Substitutions in a nanobody against a chorismate mutase

The target is chorismate mutase from a BD1-7 clade bacterium: MSTSIFAVTRCPVDTLLVSDSTRYVYLKPTRLRLLMIVTMLFFPCSSWASEWSGVFSLMHQRLGWMQAVAVDKAHAHKPIEDIARETKVLASSVASAQKAGLDAESTRHFFQTQIAVAKAIQYRWMAEYVVSGAPKSEYSLQKDIRPKLIDLGHSMVASIAVALSQEGALTAQDLTAFENTLSLPMLHDGDKKALFESLRAIRLQDHR

The starting nanobody, numbered sequentially rather than by an antibody scheme: EVQLVESGGGLVQAGGSLRLSCVASGITSEDNNLAWYRQPPGNERDWVATIAYGLTEEADSVKGRFTVSRDNAKNTLYLQMNSLEPEDTATYYCWDKYSDIWGQGTLVTVSS

Modelled complex:
């Protein structure tokens, strides 16, 4: 298992002050500087990106497969919507979230939103393919795509739990970074906002 | 160290059933992406079925006849094969996507 890794991060050390060997320039403790120091202590050096930026990247990767899904379904003449499968995927995702310490209902809402956006992207591609024809399929839905989607979805759950535990909930200031990361064809601004708000609503379990 | 050991192959008449087992050792997660592949005589290895996180996929050629399942307590992957046809004759392999490790295979021969 090489780096596992989101490869991902560089080490931002710009908050450290260099002083002579016998004295240190003390840092004024501010919440911003304290947060950066704590982040550097717990985060791999390969990237200085936050734990939340890793979550955004996993969402981008998973949604990025939706064009390949649409191509496969177009050639196979299969419907975009598959309620029975979607119900199972949702249940599997929520079960994984509960094992990771996330609240079941807020997590269910997020995955429902992600499934809805994934279908919207597929329908938009299918509308284009009615006119242009679908490109050559490079991947099988059952063999190649769905196993990858499952892995990404469960990695996403694990990453959300870590991000909430280490960094706390997203705030409105994170929206721009989220939208920039989720830059994909057929993913509309309204979709990004719905995804962001449902992601921001995810809570850790009540430990009572 | 991941190790996969298949069993349950043999000779069966067309229309019959077999259940293959793949005992997995060294796998640390009950959620591993595990699959069955088969290699017919003189042909390339074909995907048969996959299970991950309780979700299953089967190839169209075996859909409705084969069922993949997993017993997490025994760390064992199963392939239930019903209504076997001579075209199902192959060496059947299990595969762990995470480690990219294959089992040694178990031969299934379906006579007409």
């Amino acid at each position: 298992m090489s780096t596992s890794i989101f490869a991902v991060t560089r080490c931002p050390v710009d908050t450290l002050l260099v002083s002579d060997s016998t004295r240190y320039v003390y840092l004024k403790p501010t919440r911003l500087r304290l947060l950066m120091i704590v982040t550097m202590l717990f985060f791999p050096c390969s990237s200085w990106a936050s734990e939340w930026s890793g979550v955004f990247s996993l969402m981008h990767q998973r949604l990025g497969w939706m064009q390949a899904v649409a191509v496969d379904k177009a050639h196979a003449h299969k419907p975009i919507e598959d309620i029975a499968r979607e119900t199972k995927v949702l249940a599997s995702s929520v079960a994984s979230a509960q094992k990771a310490g996330l609240d079941a209902e807020s997590t269910r809402h997020f995955f429902q939103t992600q499934i809805a956006v994934a279908k919207a992207i597929q329908y938009r591609w299918m509308a284009e393919y009615v006119v242009s024809g679908a490109p050559k399929s490079e991947y099988s839905l059952q063999k190649d795509i769905r196993p990858k989607l499952i892995d990404l979805g469960h990695s996403m759950v694990a990453s959300i739990a870590v991000a909430l535990s280490q960094e706390g909930a997203l705030t409105a200031q994170d929206l721009t970074a989220f939208e920039n990361t989720l830059s994909l064809p057929m993913l509309h601004d309204g979709d990004k906002k719905a995804l962001f708000e449902s992601l921001r609503a995810i809570r850790l379990q009540d430990h009572r | 160290e991941v190790q996969l050991v298949e069993s349950g192959g043999g000779l069966v008449q067309a229309g019959g059933s077999l259940r293959l087992s793949c005992v997995a050792s060294g796998i640390t997660s009950e959620d591993n992406n595990l699959a069955w592949y088969r290699q017919p005589p003189g042909n390339e290895r074909d995907w048969v079925a996959t299970i991950a996180y309780g979700l299953t996929e089967e190839a169209d050629s075996v859909k409705g006849r084969f069922t993949v399942s997993r017993d997490n307590a025994k760390n064992t992957l199963y392939l239930q094969m019903n209504s076997l046809e001579p075209e199902d004759t192959a060496t059947y392999y299990c595969w762990d996507k995470y480690s990219d490790i294959w089992g040694q295979g178990t031969l299934v021969t379906v006579s007409s």

Every structure and binding outcome here is a prediction from a modeled interface, not a measurement.

Trial 1 made Y53N and E57T in the binder's CDR2, which lowered predicted affinity sharply. Y53 had packed against the target's I150 and H154 and made a backbone hydrogen bond to S92, while E57 had salt-bridged to the target's R85 and R146. With both the ring and the charge gone, the model could not place the binder reliably.

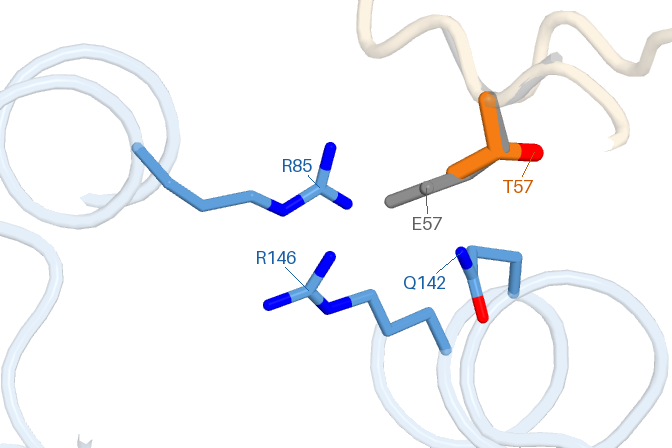
E57T overlaid on the earlier pose near R85, Q142 and R146, with the old side chain gray, the new one orange and target residues blue. In every panel, a dashed line is a polar contact in that particular model; some don't hold up in repeat predictions, and the text doesn't count them.

Trial 2 made E57D alone, and the complex was predicted to be tighter than the starting one. Aspartate kept the salt bridges to the target's R85 and R146 and the packing against Q142 and R146. Unchanged contacts don't explain the gain, though a shorter acid may have less flexibility to lose on binding. This became the current lead.

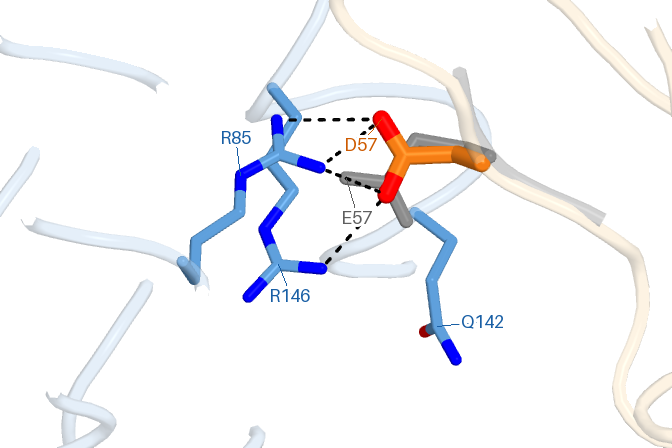
E57D with the target's R85, Q142 and R146.

Trial 3 introduced D31V, Y53I and K97P, and the result was a steep decline in predicted binding, with no dependable pose. D31 in CDR1 had paired with the target's K99, and K97 in CDR3 with its D151. Both charges went, along with the ring at 53, so no one substitution could be blamed.

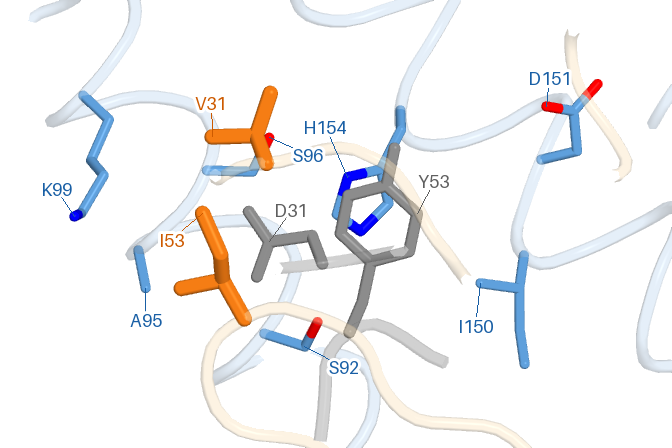
Y53I and D31V near the target's S92, K99, I150 and H154.

In trial 4, D31S, L55P and T56N were a long step backward in modeled binding, and the binder's position became uncertain. L55 in CDR2 had rested on the target's K88, V89, S92 and I150, and the backbone of T56 had hydrogen-bonded to R85. Proline may have distorted that stretch, but the D31 salt bridge was removed too.

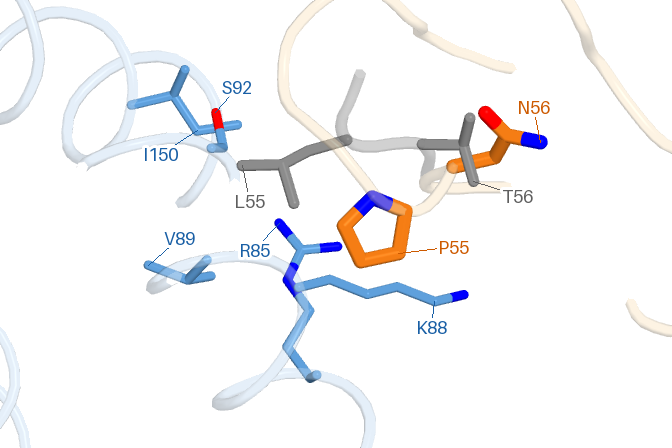
L55P and T56N overlaid on the earlier pose near the target's R85, K88, V89, S92 and I150.

Trial 5 paired N33I with K97R, which raised predicted affinity. N33 in CDR1 had only grazed the target's P147, whereas isoleucine packed against P147 and D151, plausibly a better match for proline's nonpolar ring. R97 kept the salt bridge to D151, despite sitting near the target's positive K148. The binder's A52 also reached I150, while D57 stopped packing on R146 and D60 lost a hydrogen bond to Q142. Both substitutions joined the current lead.

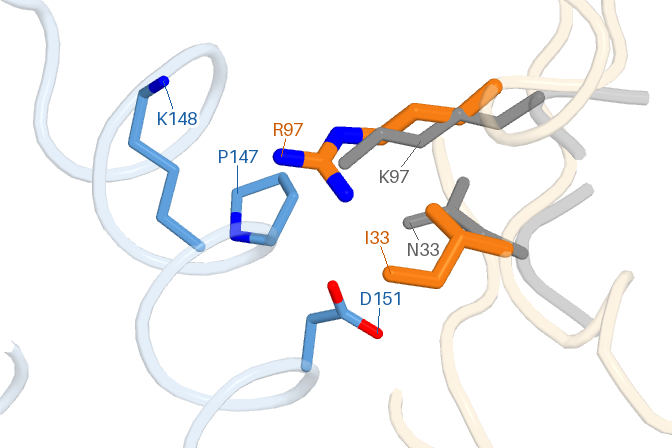
K97R and N33I with the target's P147, K148 and D151.

Trial 6 tried A52V, L55F and R97K, giving a complex predicted to be much looser than with the current lead. V52 added packing on the target's P147, and F55 touched the same residues as leucine. However, K97 made no lasting contact and T56 lost its backbone bond to R85. The larger side chains may have nudged CDR2 out of place.

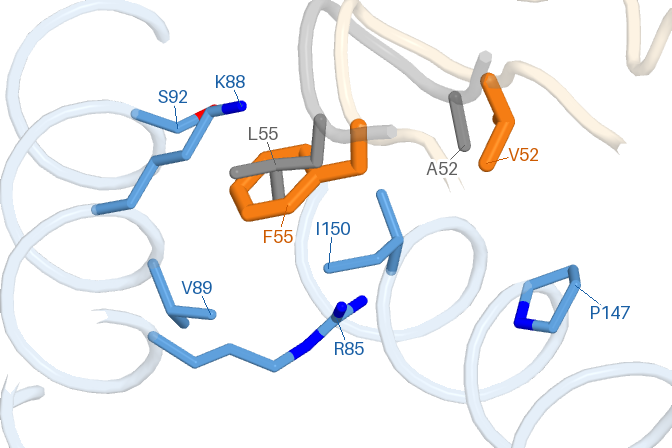
L55F and A52V near the target's R85, K88, V89, S92, P147 and I150.

Trial 7 brought in I33L and R97G, and predicted binding declined. Leucine still touched the target's P147 but no longer D151, and glycine had no side chain to form the salt bridge. Both substitutions withdrew contact from D151, which suggests that this acid is worth engaging.

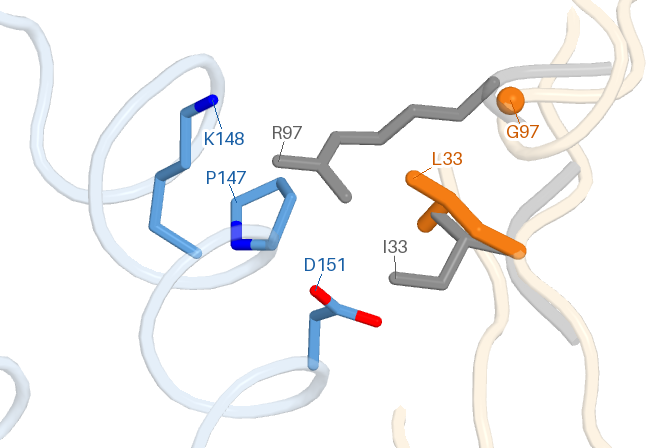
I33L and R97G with the target's P147, K148 and D151.

In trial 8, I33M and D57Q were a major setback for predicted binding, leaving no trustworthy pose. Glutamine can hydrogen-bond but lacks the charge that had paired with the target's R85 and R146. Methionine also put a more flexible chain where I33 had met P147, so the cause stayed ambiguous.

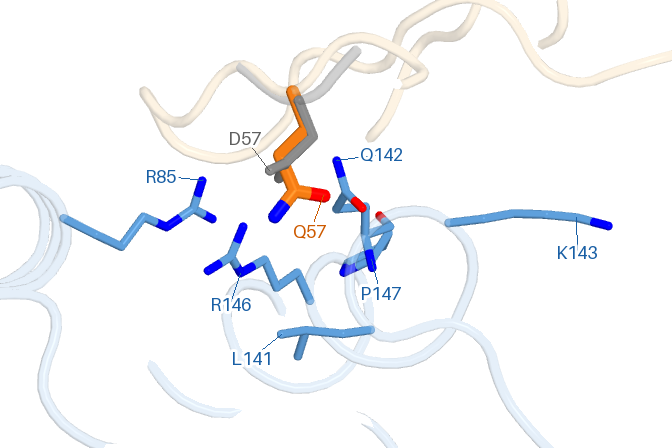
D57Q overlaid on the earlier pose near the target's R85, Q142 and R146.

Trial 9 combined L55M and E58F in CDR2, which left predicted affinity about the same. Methionine kept the packing on the target's K88, V89 and I150 but not S92. The backbone bonds from binder position 58 to Q142 and from T56 to R85 both disappeared, so neither seemed essential here. The current lead stayed as it was.

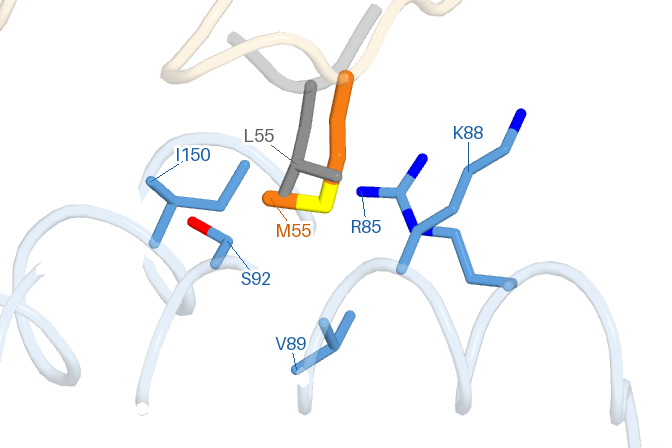
L55M with the target's R85, K88, V89, S92 and I150.

Trial 10 tested Y53V alone, and the complex was predicted to be far looser, with no convincing placement of the binder. Valine is hydrophobic, but probably too short to cover the target's I150 and H154 as tyrosine had. This isolated position 53 as important.

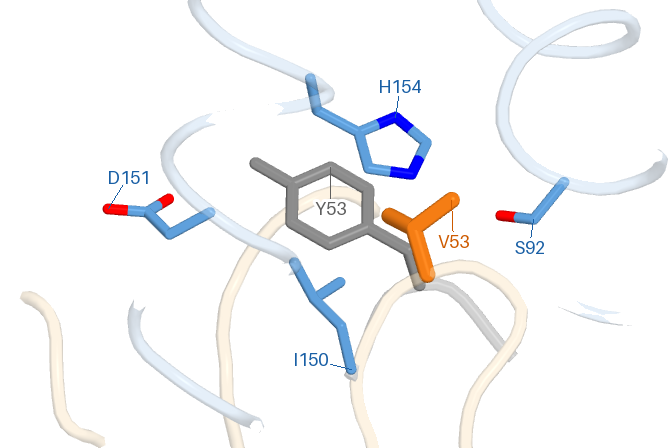
Y53V overlaid on the earlier pose near the target's S92, I150 and H154.

Trial 11 introduced Y53R, and modeled binding fell. Arginine kept the backbone bond to the target's S92 and the packing on H154, which the binder's D31 now also touched, but it lost I150. A long side chain apparently replaced only part of what the ring did.

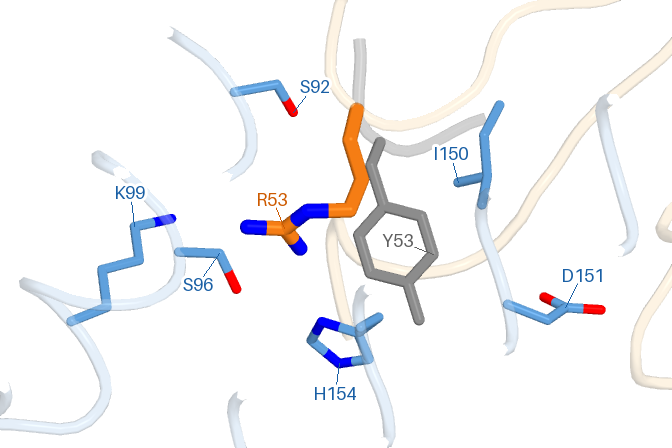
Y53R near the target's S92, I150 and H154.

In trial 12, Y53K was a step back from the current lead in predicted binding. Lysine hydrogen-bonded to the target's S96 and H154 and packed on H154, but gave up S92 and I150. Although the binder's I33 picked up I150, the new contacts seemingly did not make up for the tyrosine.

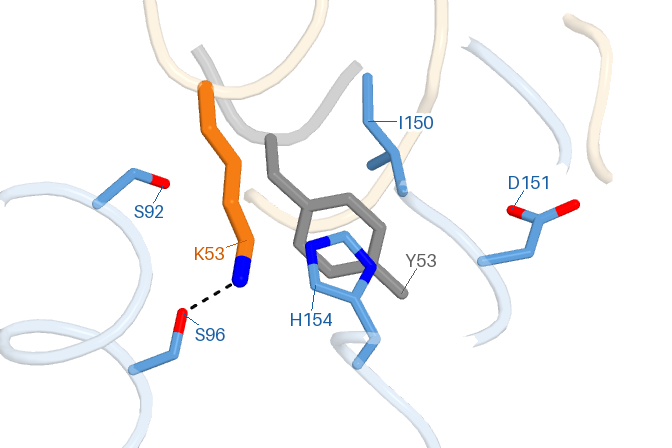
Y53K near the target's S92, S96, I150 and H154.

Trial 13 made Y53W, D57S and R97K, which cut predicted affinity heavily and left the pose unresolved. Tryptophan offered a bulkier ring to the target's I150 and H154, serine removed the charge facing R85 and R146, and lysine shortened the reach toward D151. This was therefore no clean test of a different aromatic at 53.

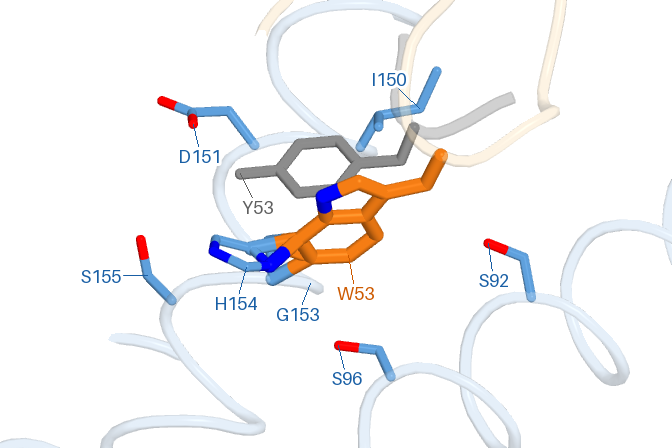
Y53W near the target's S92, I150 and H154.

Trial 14 combined N32H, A52G and Y98H, and the complex was predicted to be tighter than with the current lead. In CDR3, Y98 had made no stable contact, whereas H98 hydrogen-bonded to the target's D151. G52 only brushed I150, which the binder's I33 now packed against, and position 32 stayed out of contact. The new hydrogen bond is a plausible contributor, but no substitution was tested alone. All three were carried into the current lead.

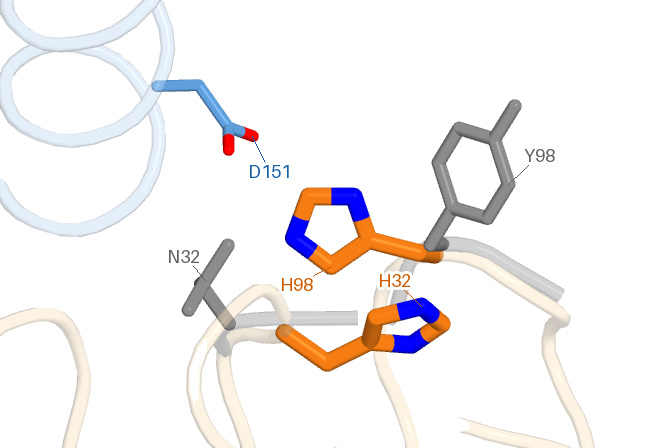
Y98H and N32H with the target's D151.

Trial 15 introduced D57I and R97F, and predicted binding dropped a long way, with no credible pose. D57 had paired with the target's R85 and R146, and R97 had paired with D151 while lying against P147. Hydrophobic replacements presumably left those charges without suitable partners.

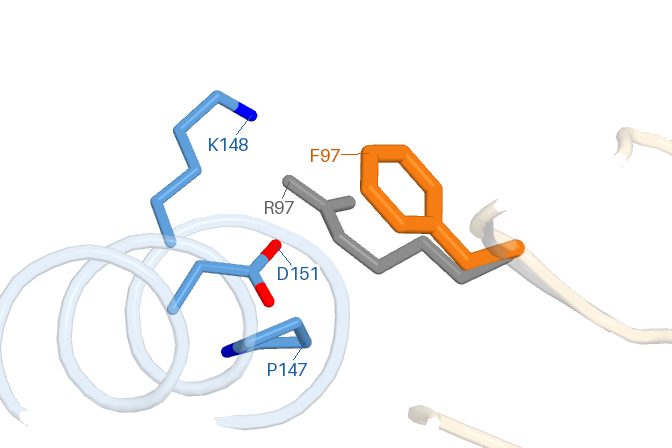
R97F overlaid on the earlier pose near the target's P147, K148 and D151.

In trial 16, D57S on its own was a step backward in predicted binding. Serine hydrogen-bonded to the backbone of the target's Q142 and packed on R146, but the salt bridges were gone. Further off, the binder's R97 and H98 lost their bonds to D151, and new contacts from I33, T50 and D60 evidently did not compensate. The acid at 57 may help position the whole binder.

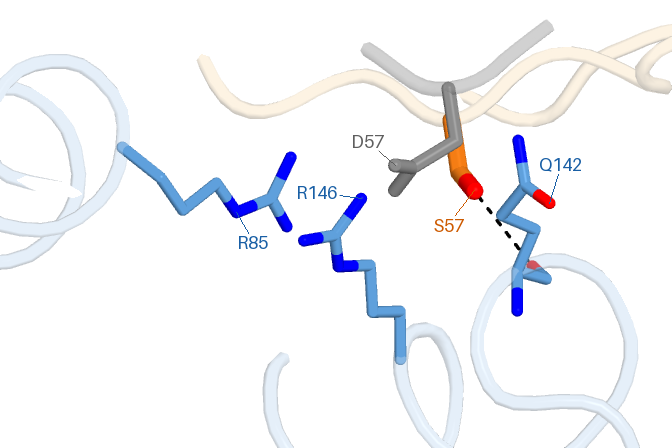
D57S with the target's R85, Q142 and R146.

Trial 17 paired E30D with I33Y in CDR1, which greatly lowered predicted affinity. D30 kept glutamate's salt bridge to the target's K99, and Y33 still packed on P147 and I150. The binder's H98 lost its bond to D151, while D60 gained bonds to K78 and Q142. The bulky ring may have shifted the fit, but the contacts hardly account for so large a loss.

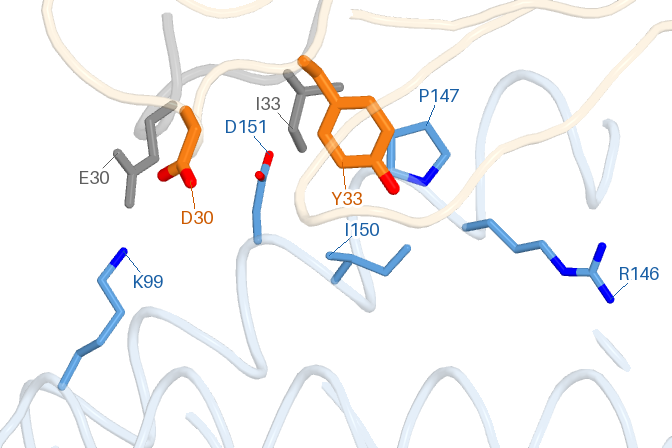
I33Y and E30D near the target's K99, P147, I150 and D151.

Trial 18 tried L55Y and H98K, giving a complex predicted to be much looser than with the current lead. Y55 hydrogen-bonded to the target's R85 and kept I150, but left K88, V89 and S92. K98 did not engage D151 despite its favorable charge. The binder's T56 also lost its bond to R85, D57 stopped packing on Q142, and K63 came near the like-charged R85, all suggesting a displaced interface.

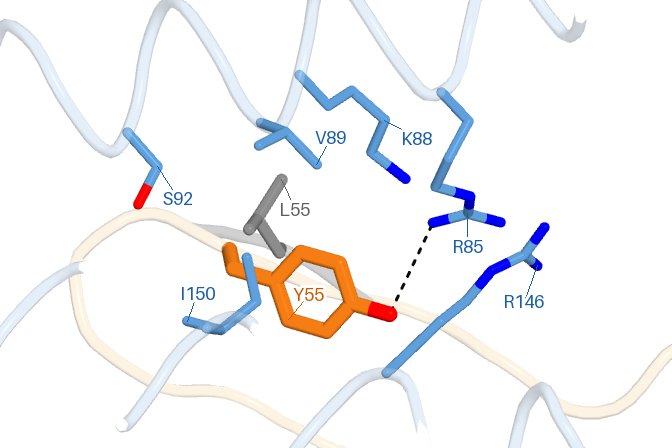
L55Y near the target's R85, K88, V89, S92 and I150.

The best design overall came from trial 14 and carried N32H, N33I, A52G, E57D, K97R and Y98H. It had a confidently modeled interface and was predicted to bind far better than the start.

Its sequence was: EVQLVESGGGLVQAGGSLRLSCVASGITSEDHILAWYRQPPGNERDWVATIGYGLTDEADSVKGRFTVSRDNAKNTLYLQMNSLEPEDTATYYCWDRHSDIWGQGTLVTVSS

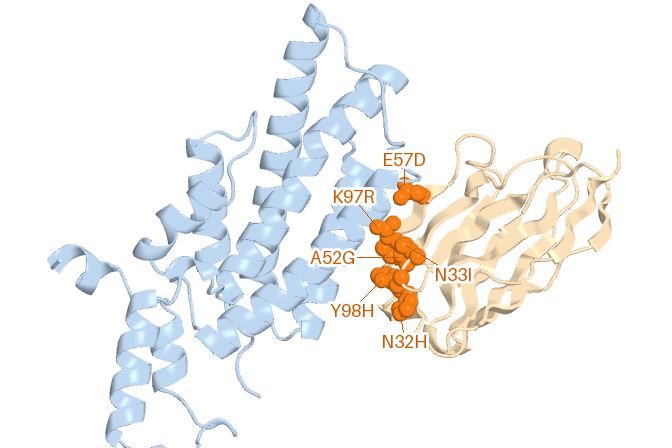
The whole final complex, with the target pale blue, the binder pale orange and side chains that differ from the start as orange spheres.

For this target, the predictions favor a binder whose CDR2 supplies both charge and packing. The clearest evidence was for an acid at 57, preferably aspartate, facing the target's R85 and R146, and for tyrosine at 53, covering I150 and H154. Position 55 suited a nonpolar, nonaromatic side chain such as leucine or methionine against the target's K88, V89 and I150.

From combined substitutions, the predictions also favor isoleucine at 33 against the target's P147 and I150, a small residue at 52, and arginine at 97 with histidine at 98 to engage D151. The binder's E30 paired with K99 and its framework W47 packed on Q142 and K143, though neither was tested alone.

The changes to avoid are neutralizing 57 and swapping the tyrosine at 53 for a small or positively charged side chain. Less certainly, the models also disfavored rings at 33 or 55 and the loss of the positive charge at 97.